Substitutions in a minibinder against a Lachnospiraceae WXG100 protein

The target was a WXG100 family type VII secretion target from Lachnospiraceae.

Target sequence: MMMDVHLKVTPEELKVKAEQVNGHLSALRQRFQSMEQSVNRSASYWQGEAGDMHRRDYQERKEGIGEIFRRLSEQVSDLQAIAANYQESERQVSEFLGDLPSDVIL

Starting binder sequence: MEEEEEEEEEEEEEEIYELYRKARQAAIDAYSIVKRFYLYVEKNGSDDPVLKALKERLRDILKLLGYLLPEIEEEEE

The two are predicted to dock like this:
């Protein structure tokens, strides 16, 4: 019963880790934007059926890639909200357990 | 002047290849960070509903990143 002394997950650590996820996903989005720009620029030097097919294939994937990033952004927002809510709950418990300095007559 | 134009074409080809590689690496890095976060919560969490909700978000992110990786594979012959 008391053998499992675990370090509890702290609200601050959840917040830090959620921010790390957000940073990595932001960097990933920037990489995809650079890829898209490169594909678009290829029209100026990569012409013909093969080049047209490459750009067409990318255009078909672009909508799905955009949806994935939209959903990723939503999940990161949920992570940050969970961490913030956890921190708020812990703060409210600490405030409730504190001594009341005065009587109920205010 | 042909050397200058040939050099520019080689630079543009390397730029495309490098951009695909960077995007793929960024996706792998993100997957690794999210997976480490997931395992950290699993190792240190219990039946706490907040931590279970967080694990579900992280699992969904891993699934989305796994879905993304095939879209950025290099098409080499």
């Amino acid at each position: 019963m008391m053998m499992d002394v675990h370090l509890k997950v702290t609200p601050e650590e959840l917040k830090v880790k959620a921010e790390q996820v957000n940073g990595h996903l932001s960097a990933l989005r920037q990489r995809f934007q650079s890829m898209e720009q490169s594909v678009n620029r290829s029209a100026s030097y990569w012409q013909g059926e093969a080049g047209d097919m490459h750009r067409r294939d990318y255009q078909e994937r672009k909508e799905g890639i955009g949806e994935i990033f939209r959903r990723l952004s939503e999940q990161v927002s949920d992570l940050q909200a969970i961490a913030a809510n956890y921190q708020e709950s812990e703060r409210q418990v600490s405030e409730f357990l504190g001594d009341l300095p005065s009587d109920v007559i205010l | 002047m042909e050397e200058e134009e040939e050099e520019e074409e080689e630079e543009e080809e390397e730029e495309i290849y490098e951009l695909y590689r960077k995007a793929r690496q960024a996706a792998i890095d993100a997957y690794s960070i999210v997976k480490r976060f997931y395992l950290y919560v699993e190792k240190n969490g219990s039946d706490d509903p907040v931590l279970k909700a967080l694990k579900e978000r992280l699992r969904d992110i891993l699934k989305l990143l796994g879905y993304l990786l095939p879209e950025i594979e290099e098409e080499e012959e």

All structures and effects on binding were predicted by computer, and none was measured.

1. With p.Leu58Val introduced, predicted affinity fell far below that of the starting design, which remained the incumbent. Leu58, in the binder's second helix, had rested against target Leu79. The variant could not be placed reliably, leaving its contacts unknown, but valine is shorter and less suited to a helix, and either property could have mattered.

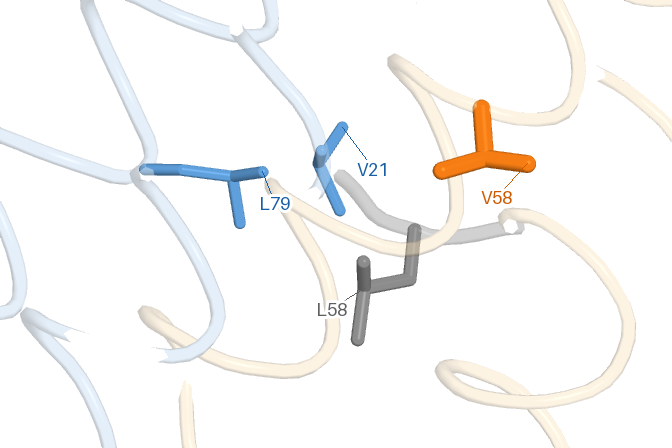
Binder p.Leu58Val overlaid on the earlier pose near target Val21 and Leu79, with the old side chain gray, the new one orange and target residues blue. In every panel, a dashed line is a polar contact in that particular model; only those that persist from model to model count as bonds in the text.

2. The p.Ile61Tyr variant was predicted to be a far worse binder than the incumbent. Ile61, one turn along the same helix, had sat against target Leu72 and Gln75. No dependable complex emerged with tyrosine, whose large ring and polar tip probably did not fit there.

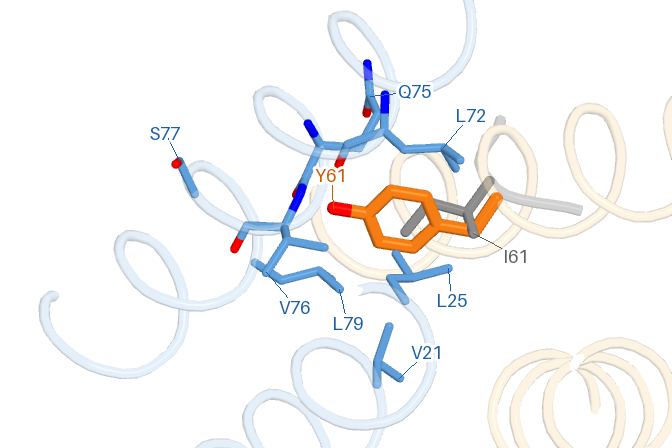
Binder p.Ile61Tyr overlaid on the earlier pose, near target Leu72, Gln75 and Val76.

3. Binding was modelled for p.Ala27Ile, which hurt it badly. Ala27, in the binder's first helix, had touched target Leu28. The variant's placement was uncertain, but contact through a lone methyl group implies closely spaced helices, which isoleucine may have wedged apart.

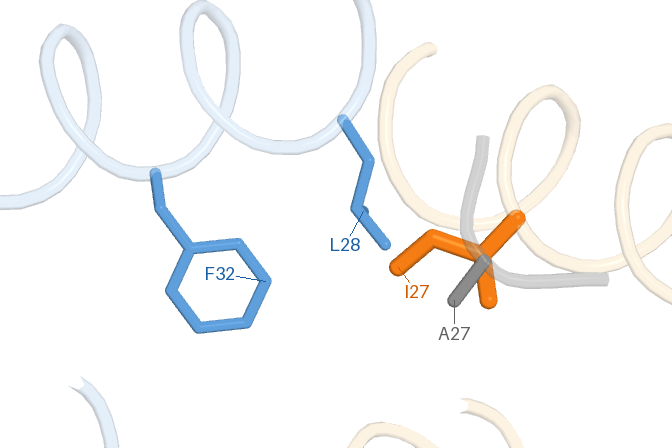
Binder p.Ala27Ile overlaid on the earlier pose, beside target Leu28 and Phe32.

4. The binder was changed by p.Ala27Tyr + p.Arg57Gln + p.Leu64Met, and severe impairment of predicted binding followed. In its second helix, Arg57 had hydrogen-bonded to target Gln75 and lain along Asp78 and Leu79, while binder Leu64 had met target Ile68, Arg71 and Leu72. The new contacts could not be established. Crowding at binder position 27 was again plausible, though inseparable from the other changes.

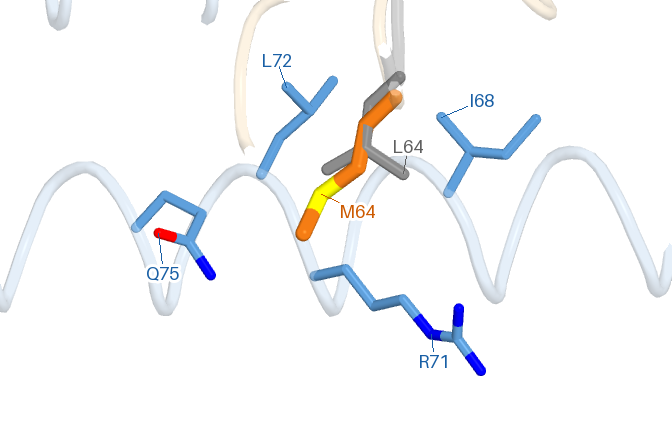
Binder p.Leu64Met overlaid on the earlier pose, near target Ile68, Arg71 and Leu72.

5. The triple substitution p.Ile16Met + p.Phe37Tyr + p.Leu58Gln greatly weakened computed binding and left no trustworthy pose. In the binder's first helix, Ile16 had contacted target Tyr45, and binder Phe37 had covered target Leu14, Lys17 and Ala18. A polar glutamine facing target Leu79 was a reasonable suspect, given the earlier loss at position 58, but was not tested alone.

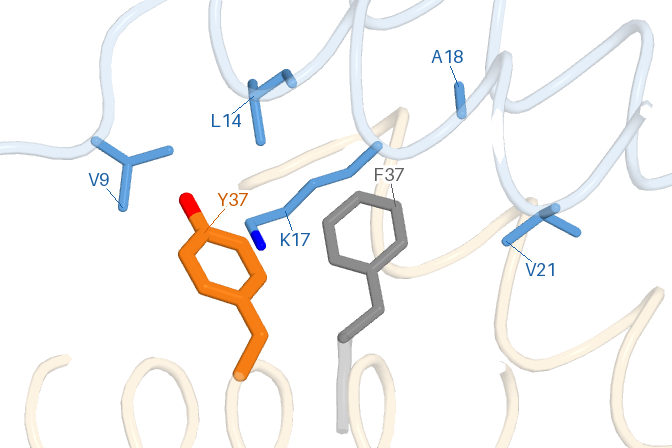
Binder p.Phe37Tyr overlaid on the earlier pose, near target Leu14, Lys17 and Ala18.

6. Here p.Ala26Val was examined, and predicted binding was sharply diminished. Like its neighbour Ala27, binder Ala26 had lain against target Leu28. There was no reliable structure to inspect, but even valine's modest, branched bulk may have been too much. The starting design was still the incumbent.

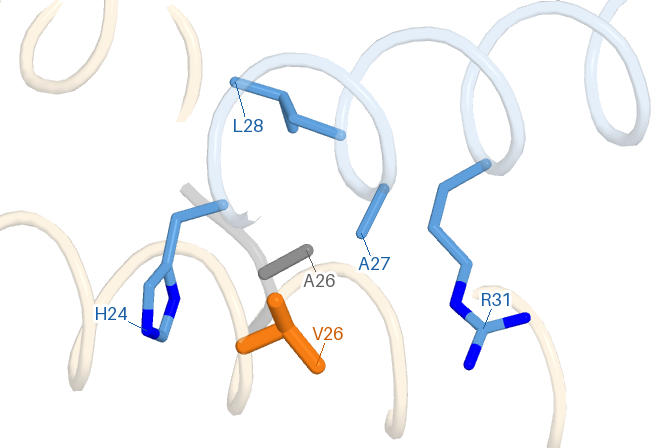
Binder p.Ala26Val overlaid on the earlier pose, near target His24, Leu28 and Arg31.

7. With p.Glu71Phe introduced, predicted affinity rose, and the variant became the incumbent. Glu71, late in the binder's second helix, had formed a salt bridge with target Arg61 and touched Ile65. Phenylalanine kept both neighbours, added target Gly64 and Ile68, and made a backbone hydrogen bond to Arg61. Covering this largely nonpolar patch was apparently worth more than the ion pair. Elsewhere, binder Ile16 reached target Ser38, and binder Arg57 reached target Ile82.

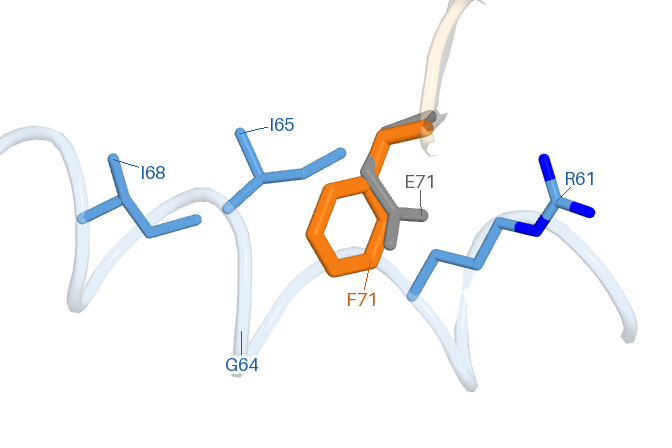
Binder p.Glu71Phe with target Arg61, Gly64, Ile65 and Ile68.

8. The p.Ile33His variant was predicted to bind about as well as the incumbent and was not kept. Ile33, in the binder's first helix, had touched target His24. Histidine also reached target Gln20 and Val21 and hydrogen-bonded to the Lys17 backbone. The cost of burying a polar ring, or the lost contact between binder Leu65 and target Leu25, may have offset these gains.

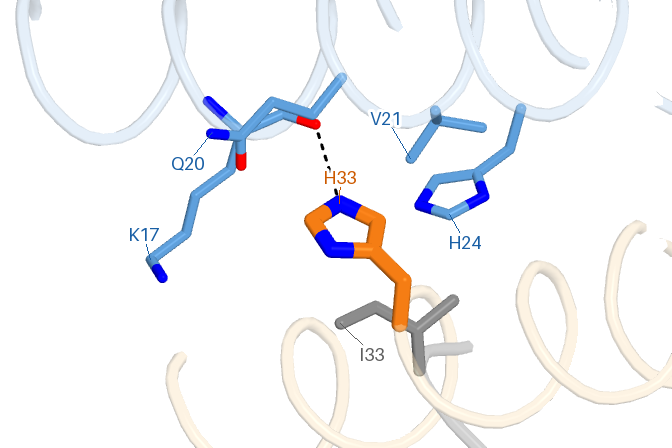
Binder p.Ile33His with target Lys17, Gln20, Val21 and His24.

9. Binding was modelled for p.Tyr40Val + p.Leu51Lys + p.Asp60Glu, which hurt it. At binder position 40, valine retained target Val9 and Lys17 but lost tyrosine's hydrogen bond to target Glu13. Binder Leu51 had nestled among target Val9, Leu14 and Tyr86, whereas lysine only grazed Tyr86. Either acid at position 60 touched target Gln75. The first two substitutions therefore seemed likelier causes, since both thinned this end of the interface.

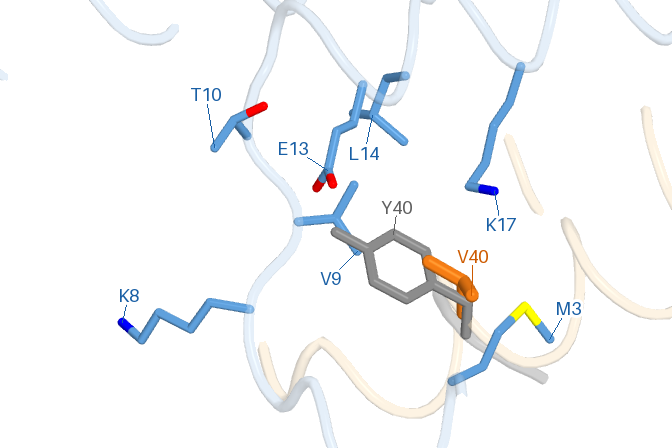
Binder p.Tyr40Val near target Val9, Glu13, Leu14 and Lys17.

10. The binder was changed by p.Glu13His + p.Leu19Gln + p.Val41Leu, all in its first helix. Predicted binding was enhanced, and this became the incumbent. Binder His13 hydrogen-bonded to target Trp46 as glutamate had, and Leu41, like valine, only brushed target Leu14. Binder Gln19 kept target Met35 and exchanged Ser34 for Ser38, while binder Glu15 gained a salt bridge with target Arg41. These small rearrangements did not clearly explain the gain or single out a substitution.

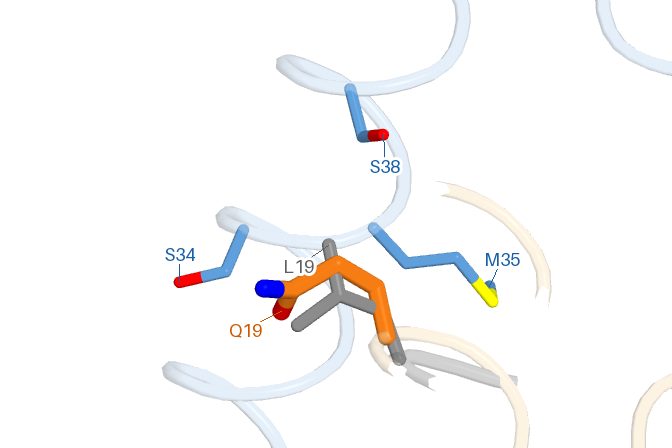
Binder p.Leu19Gln with target Ser34, Met35 and Ser38.

11. The triple substitution p.Met1Asn + p.Tyr40Thr + p.Arg57Asp greatly weakened computed binding. The pose shifted, and none of the new residues held a steady contact. Binder Met1 had held none either, but Tyr40 had engaged target Val9, Glu13 and Lys17, and binder Arg57 had spanned target Gln75, Asp78, Leu79 and Ile82. Their shorter replacements probably lacked the reach, and aspartate may have been repelled by target Asp78.

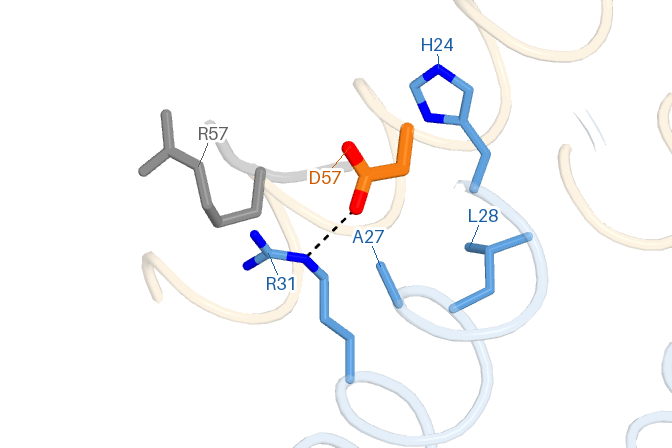
Binder p.Arg57Asp, with the old binder overlaid on the new pose, near target His24, Leu28 and Arg31.

12. Here p.Glu75Leu was examined; predicted binding was essentially unaffected, and the incumbent stayed. Glu75, in the binder's tail, had lacked a stable partner, whereas leucine settled against target Tyr58 and Arg61. Losses elsewhere, including the contact of binder Ile72 with target Met35, may have cancelled the benefit.

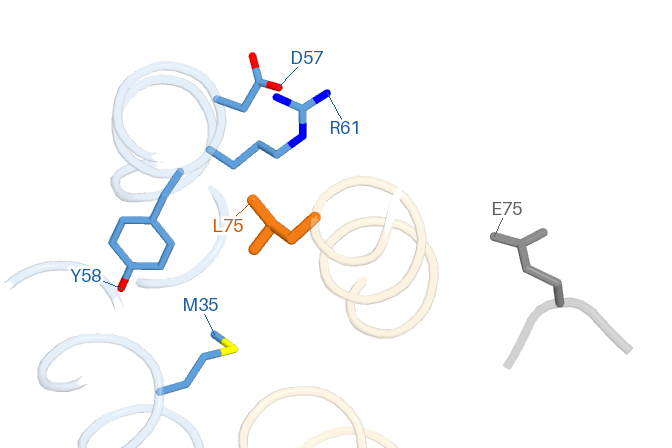
Binder p.Glu75Leu, with the old binder overlaid on the new pose, near target Tyr58 and Arg61.

13. With p.Ala30Thr introduced, predicted affinity held about steady, so the incumbent stood. Ala30, in the binder's first helix, had scarcely reached target His24 and Leu25. Threonine leaned on His24 and hydrogen-bonded to its backbone, while binder Leu65 lost target Leu25. There seemed to be more room here than at binder positions 26 and 27.

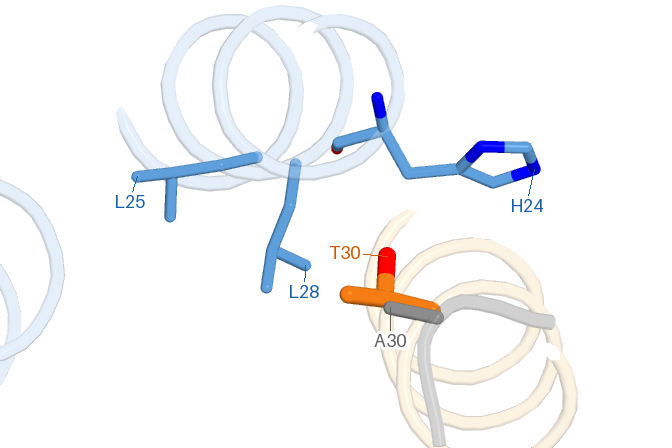
Binder p.Ala30Thr with target His24, Leu25 and Leu28.

14. The p.Phe37Met + p.Leu64Arg + p.Leu68Met variant was predicted to be a far worse binder than the incumbent. Binder Met37 retained target Leu14 and Lys17. Binder Arg64 kept leucine's neighbours but brought a positive charge close to target Arg71. Binder Leu68 had sat among target Leu28, Phe32, Ile65, Ile68 and Phe69, and methionine lost Ile65. Repulsion and looser hydrophobic packing could both have contributed.

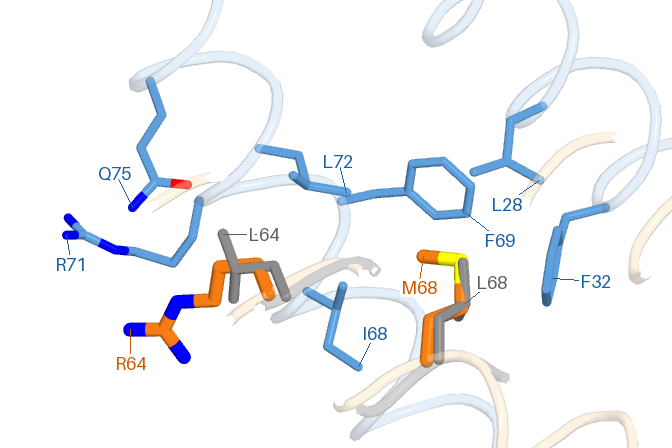
Binder p.Leu64Arg + p.Leu68Met near target Leu28, Phe32, Phe69, Arg71 and Leu72.

15. The N-terminal substitution p.Met1Asn left computed binding much as it was and was not retained. Neither residue made lasting contact with the target. This suggested that the damage in variant 11 had come from binder position 40, position 57 or both.

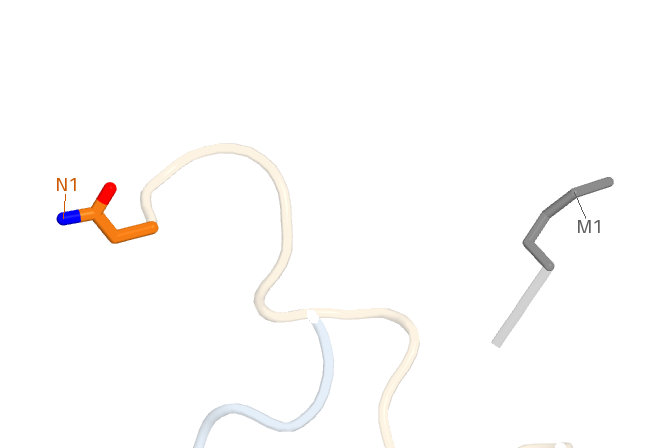
Binder p.Met1Asn, with the old binder overlaid on the new pose and no target residue near enough to draw.

16. Here p.Asp48Ser was examined; predicted binding was about the same, and the incumbent stayed. In the loop joining the binder's helices, both side chains merely skimmed target Tyr86, so the charge presumably mattered little.

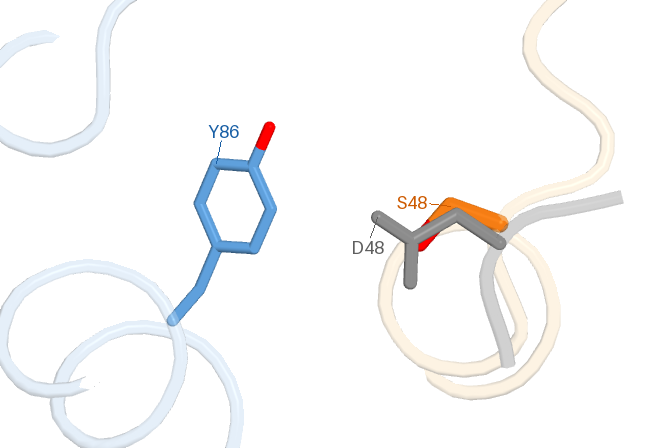
Binder p.Asp48Ser with target Tyr86.

17. With p.Glu12Lys + p.Ala30Thr + p.Leu64Glu introduced, predicted affinity held roughly steady, and the variant was not kept. Binder Lys12 stayed against target Tyr45 but lost the backbone hydrogen bond, and Thr30 again met target His24. Binder Glu64 preserved leucine's contacts and added a salt bridge with target Arg71, while binder Arg57 lost target Leu79 and Ile82. Glutamate seemed to suit position 64 better than arginine, although neither was tested alone.

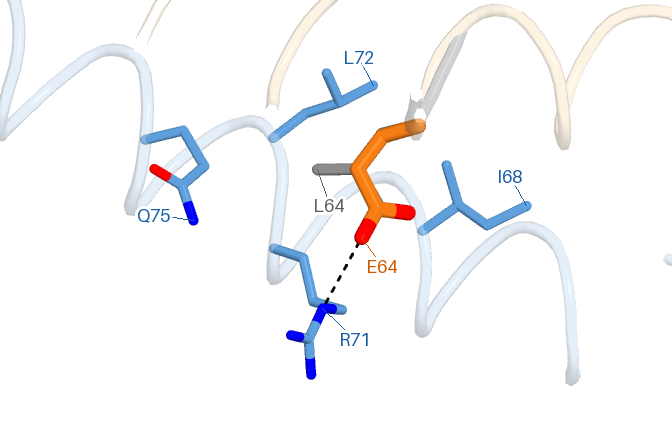
Binder p.Leu64Glu with target Ile68, Arg71, Leu72 and Gln75.

The best design was variant 10, which carried p.Glu13His + p.Leu19Gln + p.Val41Leu + p.Glu71Phe and was predicted to bind far better than the starting design.

Final binder sequence: MEEEEEEEEEEEHEEIYEQYRKARQAAIDAYSIVKRFYLYLEKNGSDDPVLKALKERLRDILKLLGYLLPFIEEEEE

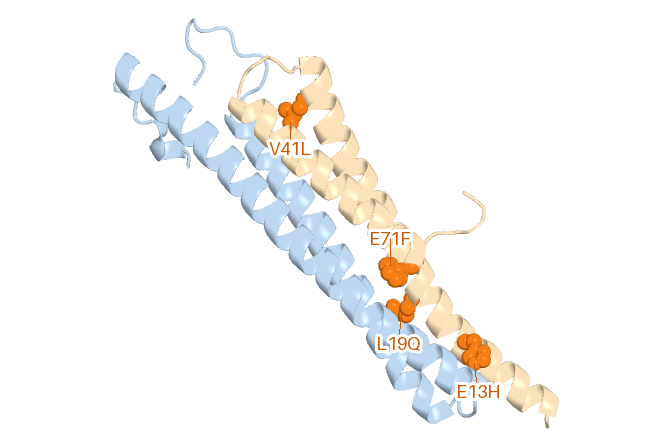
The final complex, with the target pale blue, the binder pale orange and side chains that differ from the start as orange spheres.

For this target, the predictions favored two helices presenting a long, closely fitted, mostly nonpolar face. That meant small residues at binder positions 26 and 27, opposite target Leu28, and aliphatic ones at 58 and 61, opposite target Leu79 and Leu72. Phenylalanine at binder position 71, over target Ile65 and Ile68, was the only substitution predicted to help by itself; binder His13, Gln19 and Leu41 were supported only as a group.

Less directly, the combined variants favored keeping the binder's aromatic Phe37 and Tyr40, hydrophobic Leu51 and Leu68, and long, positive Arg57. The predictions argued against added bulk at binder positions 26, 27 and 61, a shorter or polar residue at 58, and probably a positive charge facing target Arg71. Extra hydrogen bonds from binder positions 30 and 33, and the changes tried singly in the loop and at the chain ends, were tolerated but brought no predicted gain.